Biochemist: The target is a DUF4625 domain-containing protein from an Ignavibacteriota bacterium.

Target sequence: MKFVNFLLLFTFLLVTSCSNKPEPNLELFSPEAFAFDVGDYWEVNAEVYAKGFDYKESGDTVISKLVYWIDLVSPKGDTLKSIFDDSIEEYSNKVIPEMSLEAQLEIDTSYVKGNYKFIFNVKDDISKQKKSITAKFELE

Starting minibinder sequence: MRTRKQPSTPSGRLLSHIELKLRQLFPLAAKARREGNAPSDEELVRMSEEVVRELVAEAGLSEDEARRYIGQVEDLIAQLFELLERQ

Computed backbone of the complex, before any changes:
């Protein structure tokens, strides 16, 4: 009787120890972009949040890395590819639940006034998942 | 077209995020002024400081740390008021 109960407890512990890491599922949300006329140009600030990206472990450290680039869509629909690029490599003692991906651009007065879009392209450098999302802004 | 990269440290990224939110607030204030619904300068200062306090609190940091971040962005807030006056 005690041997059987000990064996059942032992088996239960082994089963629970096999499950530890959720499948990565990169998601982008809350895209924003705002233009401010500073005289000689527009200062455009933009942001998107990312969650569900993967991580790797190195000792007690958790590492996540996102790479992102932005395409600009003009009011007529013409696209300038990769007008901004950056990456964030974050080190922590715990899993990082989300990151803010930011961009600041200076757009000169040769650009026509009107409604523009940023396409944020985000790649998780660990899972290799890639997602895109749009942030709209106006040059007035 | 000129661009600016994100800082590499967590504290630098928090400051950058605060600055971004302030740069979002002032264009909205400029639009509101053109429409006759503007906050006063005093209200906009209070709103700016509240942005800092909320973001510092979300980062799990103290009110003392929030006051330090408010001090760090004083020059930016002054610049944004100058730009707002030109609108």
């Amino acid at each position: 009787m005690k041997f059987v109960n000990f064996l059942l407890l032992f088996t239960f512990l082994l089963v629970t120890s096999c499950s530890n890491k959720p499948e990565p599922n990169l998601e982008l949300f809350s895209p924003e972009a705002f233009a401010f006329d500073v005289g000689d140009y527009w200062e455009v600030n933009a942001e998107v949040y990312a969650k569900g990206f993967d991580y790797k472990e190195s000792g007690d450290t958790v590492i996540s890395k996102l790479v992102y680039w932005i395409d600009l869509v003009s009011p007529k629909g013409d696209t300038l590819k990769s007008i901004f690029d950056d990456s964030i490599e974050e080190y922590s003692n715990k899993v990082i639940p989300e990151m803010s991906l930011e961009a600041q651009l200076e757009i000169d007065t040769s650009y026509v006034k009107g409604n523009y879009k940023f396409i944020f392209n985000v790649k998780d450098d660990i899972s290799k998942q890639k997602k895109s999302i749009t942030a709209k802004f106006e040059l007035e | 077209m000129r661009t600016r990269k994100q800082p590499s440290t967590p504290s630098g990224r928090l400051l950058s995020h605060i600055e971004l939110k302030l740069r979002q607030l002032f264009p909205l204030a400029a639009k509101a002024r053109r429409e006759g619904n503007a906050p006063s300068d005093e209200e906009l200062v209070r709103m700016s400081e509240e942005v800092v306090r909320e973001l510092v609190a979300e980062a799990g940091l103290s009110e003392d740390e929030a006051r330090r971040y408010i001090g760090q962005v004083e020059d930016l807030i002054a610049q944004l008021f100058e730009l707002l006056e030109r609108q």

Structural biologist: All structures and binding effects here are computed predictions, not experimental findings.

Biochemist: The first step is R86A, in the binder's third helix, where Arg86 hydrogen-bonds to the backbone of the target's Val38. Could it cost the binder some grip?

Structural biologist: No, the predicted grip stays about as before. Alanine makes no steady contact, and two hydrogen bonds elsewhere disappear, so these interactions seem dispensable. The starting design remains the running best.

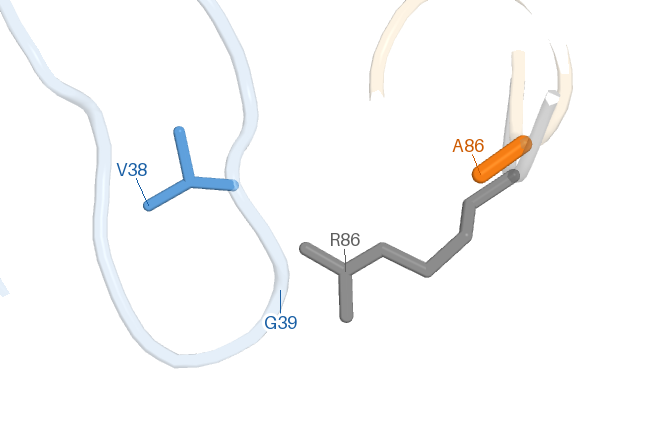
R86A beside the target's Val38 and Gly39, with the old side chain gray, the new one orange and target residues blue. In every panel, a dashed line is a polar contact in that particular model; a bond that most other predictions lack is treated as absent in the text.

Biochemist: In the binder's first helix, Arg23 lies against the target's Asn45 and forms a salt bridge with Glu43. Is the R23K variant a stronger binder?

Structural biologist: No, it's predicted to bind about as well. Lysine keeps the salt bridge and touches the target's Phe34 instead of Asn45. Either positive side chain apparently serves, and arginine stays.

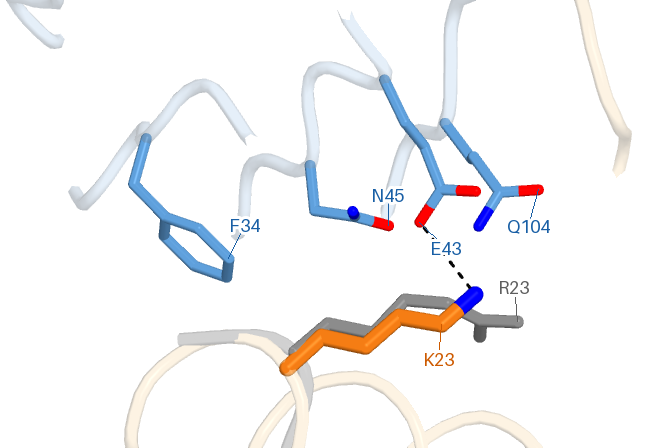
R23K with the target's Phe34, Glu43 and Asn45.

Biochemist: On the same helix, Leu20 rests against the target's Glu47 and Glu102. Does L20S disrupt association?

Structural biologist: Yes, predicted association is severely disrupted. The variant can't be placed confidently on the target, so its contacts are unknown. Leucine probably covers the carbon stretches of those glutamates in a way small, polar serine cannot. Leucine is kept.

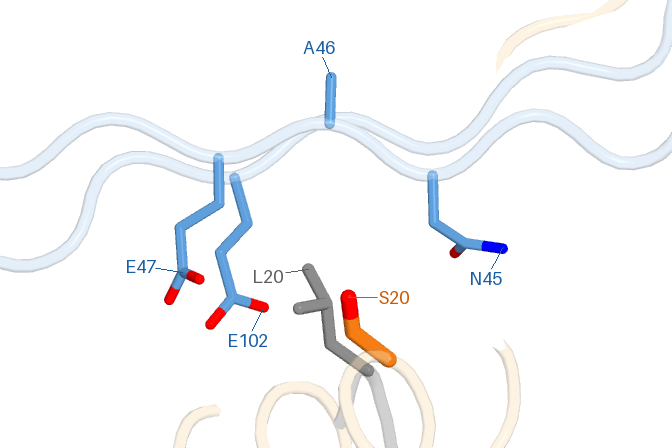
L20S with the target's Asn45, Glu47 and Glu102.

Biochemist: The binder's Lys5, in a loop, touches the target's Asp86 and holds Asp85 through a salt bridge and a hydrogen bond to its backbone. Could K5R cost some grip?

Structural biologist: Yes, the modelled grip loosens, so lysine stays. Arginine preserves those interactions, and the local contacts don't explain the decline. Farther off, the binder's His17 loses its hydrogen bond to the target's Glu102, but that also happens with R86A at no apparent cost.

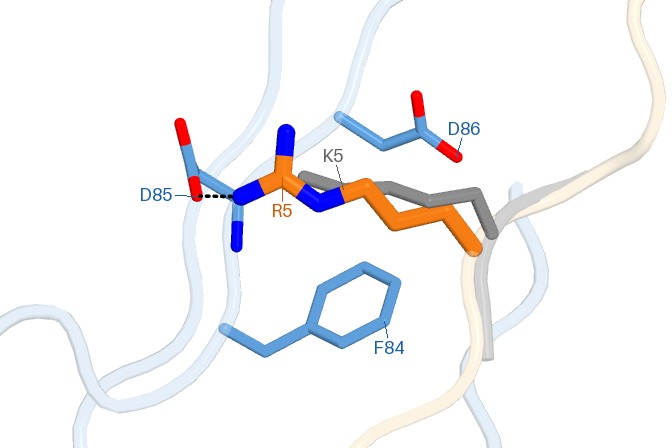
K5R with the target's Phe84, Asp85 and Asp86.

Biochemist: Arg13, in the binder's first helix, leans on the target's Ile88 and forms a salt bridge with Glu90. Is the R13F variant a stronger binder?

Structural biologist: No, it's predicted to be far weaker, and the swap is dropped. No reliable bound arrangement emerges, so I can only infer that a rigid, uncharged ring is a poor replacement for a flexible partner to Glu90.

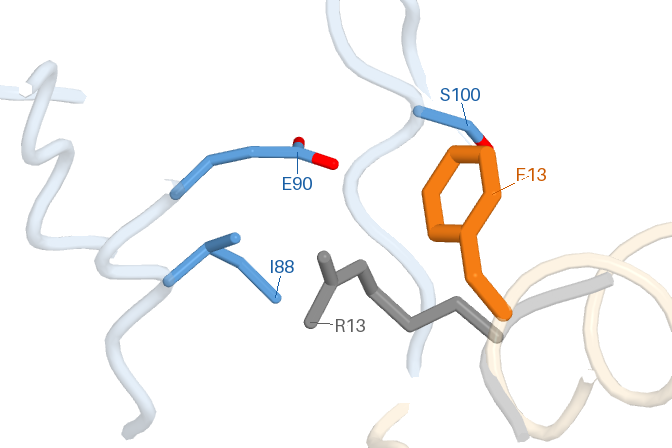
R13F laid onto the earlier design's pose, with the target's Ile88, Glu90 and Ser100.

Biochemist: Farther along that helix, Pro27 touches the target's Phe36. Does P27Y disrupt association?

Structural biologist: No, predicted association is greatly promoted, and this becomes the running best. Tyrosine spreads across the target's Phe34, Ala35 and Phe36. The binder's Arg23 also reaches Phe34, although its Leu28 and Leu80 lose their contacts. A broad ring probably covers this aromatic stretch of strand better, and removing proline may also steady the helix.

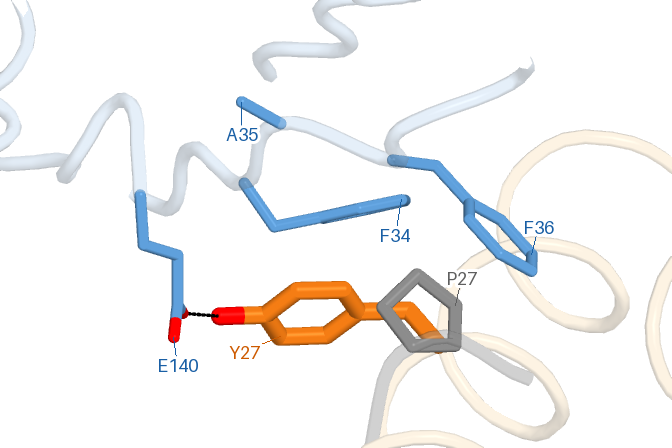
P27Y with the target's Phe34, Ala35 and Phe36.

Biochemist: With Tyr27 in place, the binder's Gln24, one turn earlier, hydrogen-bonds to the target's Glu32 and touches Phe34. Could Q24F cost some grip?

Structural biologist: No, the computed grip tightens, and Phe24 joins the running best. It gives up the hydrogen bond but lies against both residues. The binder's Leu20 now also meets the target's Phe34, and its Lys21 hydrogen-bonds to the target's Tyr49. Better packing around Phe34 plausibly outweighs the lost bond.

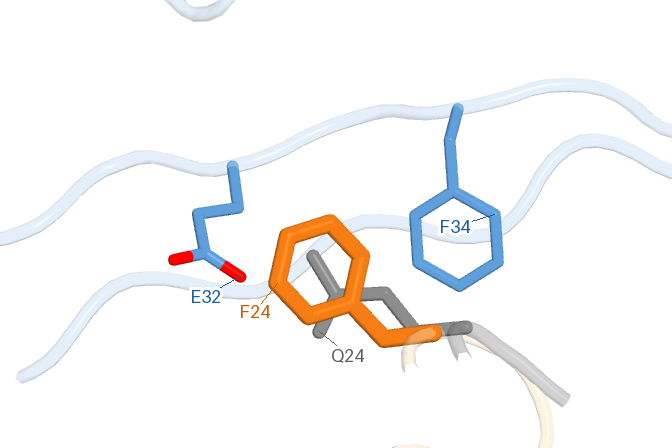
Q24F with the target's Glu32 and Phe34.

Biochemist: The next step, F24L, puts leucine where that new ring meets the target's Glu32 and Phe34. Is this variant a stronger binder?

Structural biologist: No, it's expected to bind about as well. Leucine touches the same pair, suggesting that this position needs packing surface but not necessarily an aromatic ring. The running best keeps Phe24.

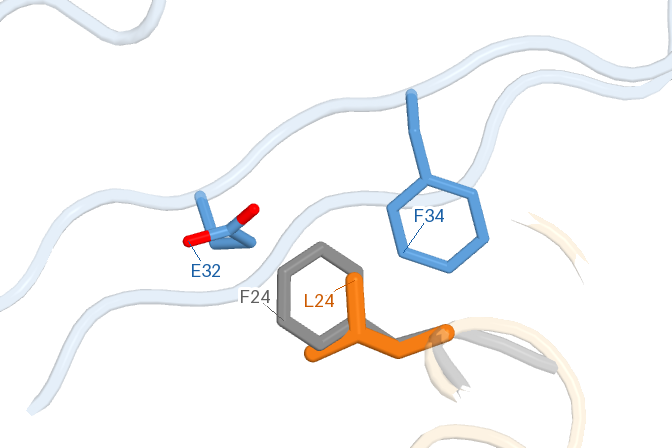
F24L with the target's Glu32 and Phe34.

Biochemist: R13G removes the binder side chain that contacts the target's Ile88 and pairs with Glu90. Does it disrupt association?

Structural biologist: Yes, association is predicted to suffer, so arginine stays. Glycine has no lasting contact with the target, and the binder's Gln6 loses its hydrogen bond to the target's Tyr68. The missing charge and packing probably matter, and glycine may loosen the helix too.

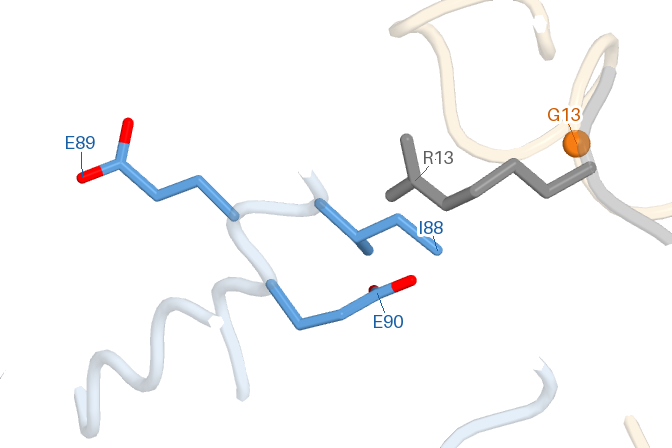
R13G with the target's Ile88, Glu89 and Glu90.

Biochemist: The binder's Tyr27 now sits on the target's Phe34 and Phe36. Could Y27H cost some grip?

Structural biologist: No, the predicted grip is much the same. Histidine reaches both phenylalanines, so a smaller, more polar ring appears sufficient. Tyrosine remains in the running best.

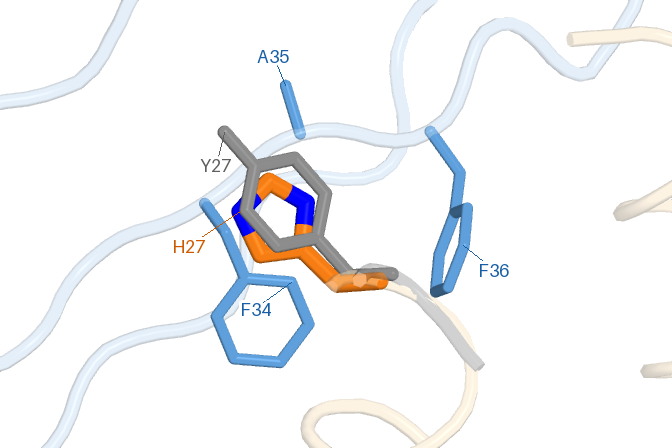
Y27H with the target's Phe34, Ala35 and Phe36.

Biochemist: Over in the binder's third helix, Leu83 nestles against the target's Phe36 and Val38. Is the L83T variant a stronger binder?

Structural biologist: No, it's modelled as a weaker binder, and leucine is retained. Threonine keeps Phe36 but loses Val38, while the binder's Leu20 and Arg23 shed some packing. The shorter, more polar side chain probably can't span both hydrophobic residues, and its branching near the backbone is less suited to a helix.

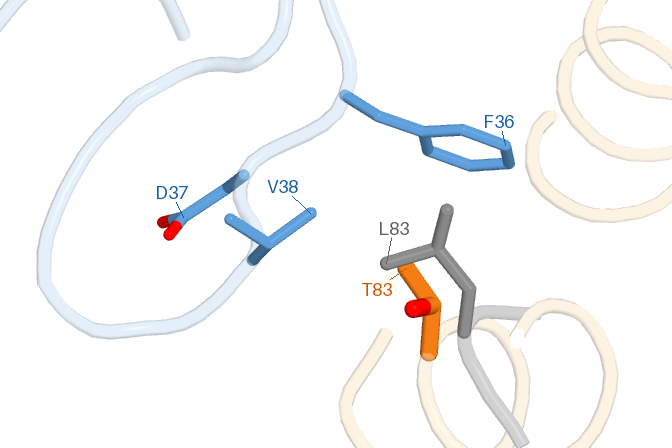
L83T with the target's Phe36, Asp37 and Val38.

Biochemist: Y27F takes the hydroxyl off the binder's ring that lies on the target's Phe34 and Phe36. Does that disrupt association?

Structural biologist: No, predicted association is essentially unaffected. Phenylalanine keeps both contacts. Together with histidine, it suggests that the ring matters here and the hydroxyl adds little. The running best is unchanged.

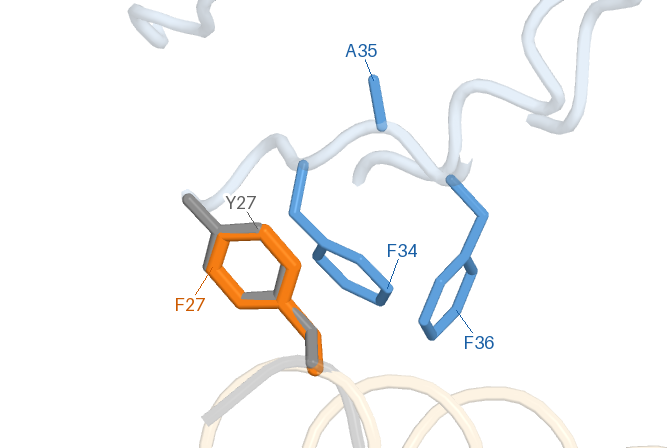
Y27F with the target's Phe34, Ala35 and Phe36.

Biochemist: Back at the binder's Phe24, which meets the target's Glu32 and Phe34, could F24H cost some grip?

Structural biologist: No, the computed grip holds about steady. Histidine stays against Phe34 but no longer touches Glu32, which points to Phe34 as the more important partner. Phenylalanine is still carried forward.

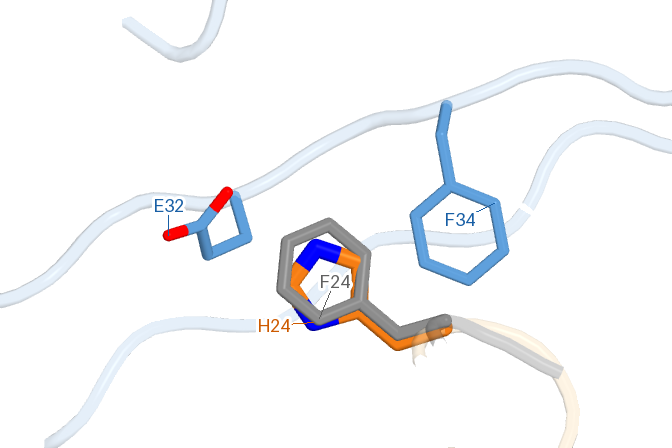
F24H with the target's Glu32 and Phe34.

Biochemist: R13F comes up again, now in a binder carrying Phe24 and Tyr27. Its Arg13 still touches the target's Ile88 and pairs with Glu90. Is this variant a stronger binder?

Structural biologist: No, it's predicted to be much weaker, so arginine remains. The ring touches Ile88, but the salt bridge is gone, and the binder's distant Arg86 loses its bonds to the target's Asp37. Glycine also lacks the charge yet costs less, so a bulky nonpolar ring beside Glu90 may carry a penalty of its own.

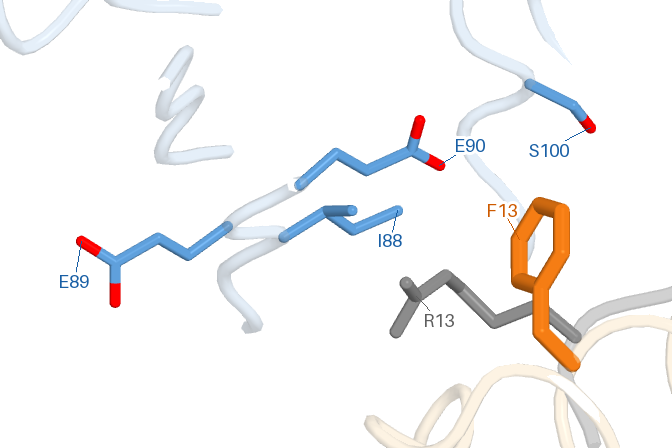
R13F with the target's Ile88, Glu90 and Ser100.

Biochemist: F24P puts proline into the binder's first helix, replacing the ring against the target's Glu32 and Phe34. Does it disrupt association?

Structural biologist: Yes, modelled association is badly disrupted, and the swap is discarded. Proline touches the target's Phe36 instead. The binder's Leu20 and Arg23 come away from Phe34, and its Tyr27 reaches the target's Val38 and Glu43. Proline can't donate a backbone hydrogen bond, so it likely distorts the helix and shifts this whole face.

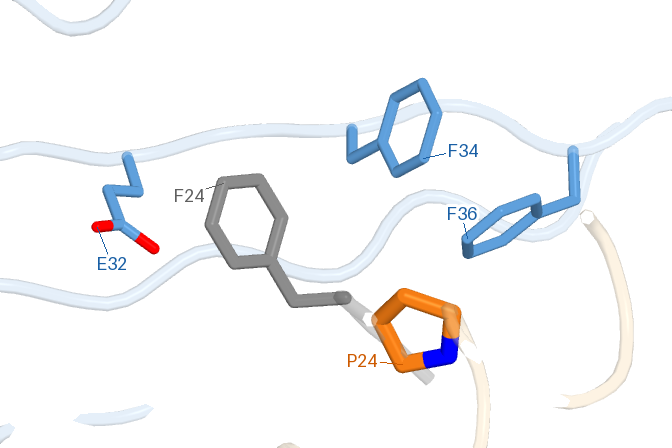
F24P with the target's Glu32, Phe34 and Phe36.

Biochemist: Pro10, early in that binder helix, only grazes the target's Glu90. Could P10A cost some grip?

Structural biologist: No, the predicted grip hardly changes, and proline stays. Alanine also just brushes Glu90, so this position probably contributes little to the interface.

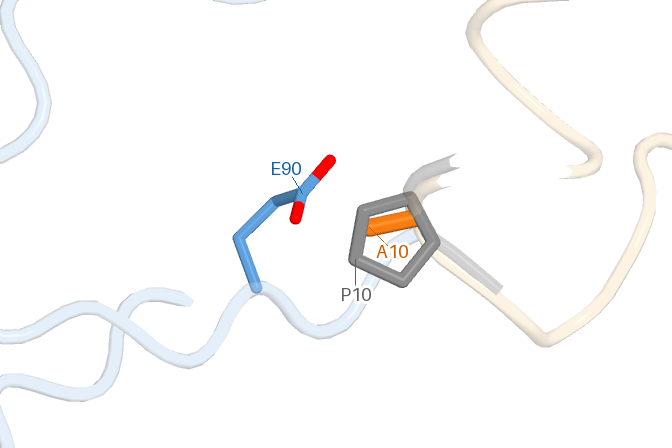
P10A with the target's Glu90.

Biochemist: Which design comes out best overall?

Structural biologist: The one carrying P27Y and Q24F, which is predicted to bind far better than the start and has a confidently modelled interface.

Final sequence: MRTRKQPSTPSGRLLSHIELKLRFLFYLAAKARREGNAPSDEELVRMSEEVVRELVAEAGLSEDEARRYIGQVEDLIAQLFELLERQ

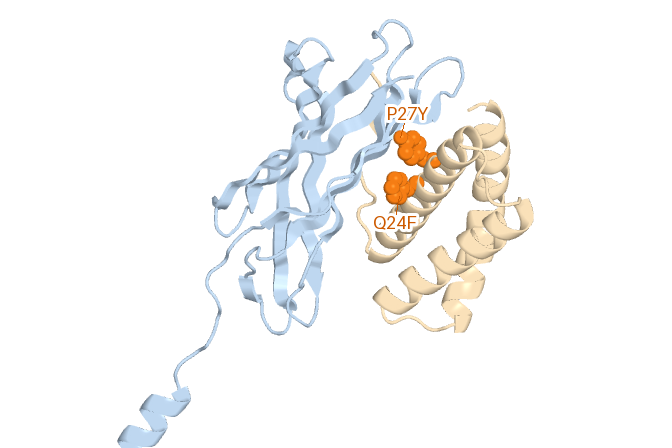
The whole final complex, with the target pale blue, the binder pale orange and the side chains changed by Q24F and P27Y as orange spheres.

Biochemist: So what does this target want from a binder?

Structural biologist: The predictions favor covering the target's Phe34, Phe36 and Val38. That means a ring at binder position 27, where tyrosine, phenylalanine and histidine fare alike, and phenylalanine, leucine or histidine at 24. Leucine is favored over the smaller polar replacements tried at 20 and 83.

Around that patch, they favor positive side chains facing the target's acids: arginine at binder position 13 for Glu90, lysine at 5 for Asp85, and either at 23 for Glu43. The binder's Arg2 and Arg4 also pair backbone to backbone with the target's Glu106 and Gln104, though no swap tests that strand.

The predictions argue against serine at binder position 20, threonine at 83, phenylalanine or glycine at 13, arginine at 5, and proline at 24 or 27, where the helix crosses the target's aromatic patch.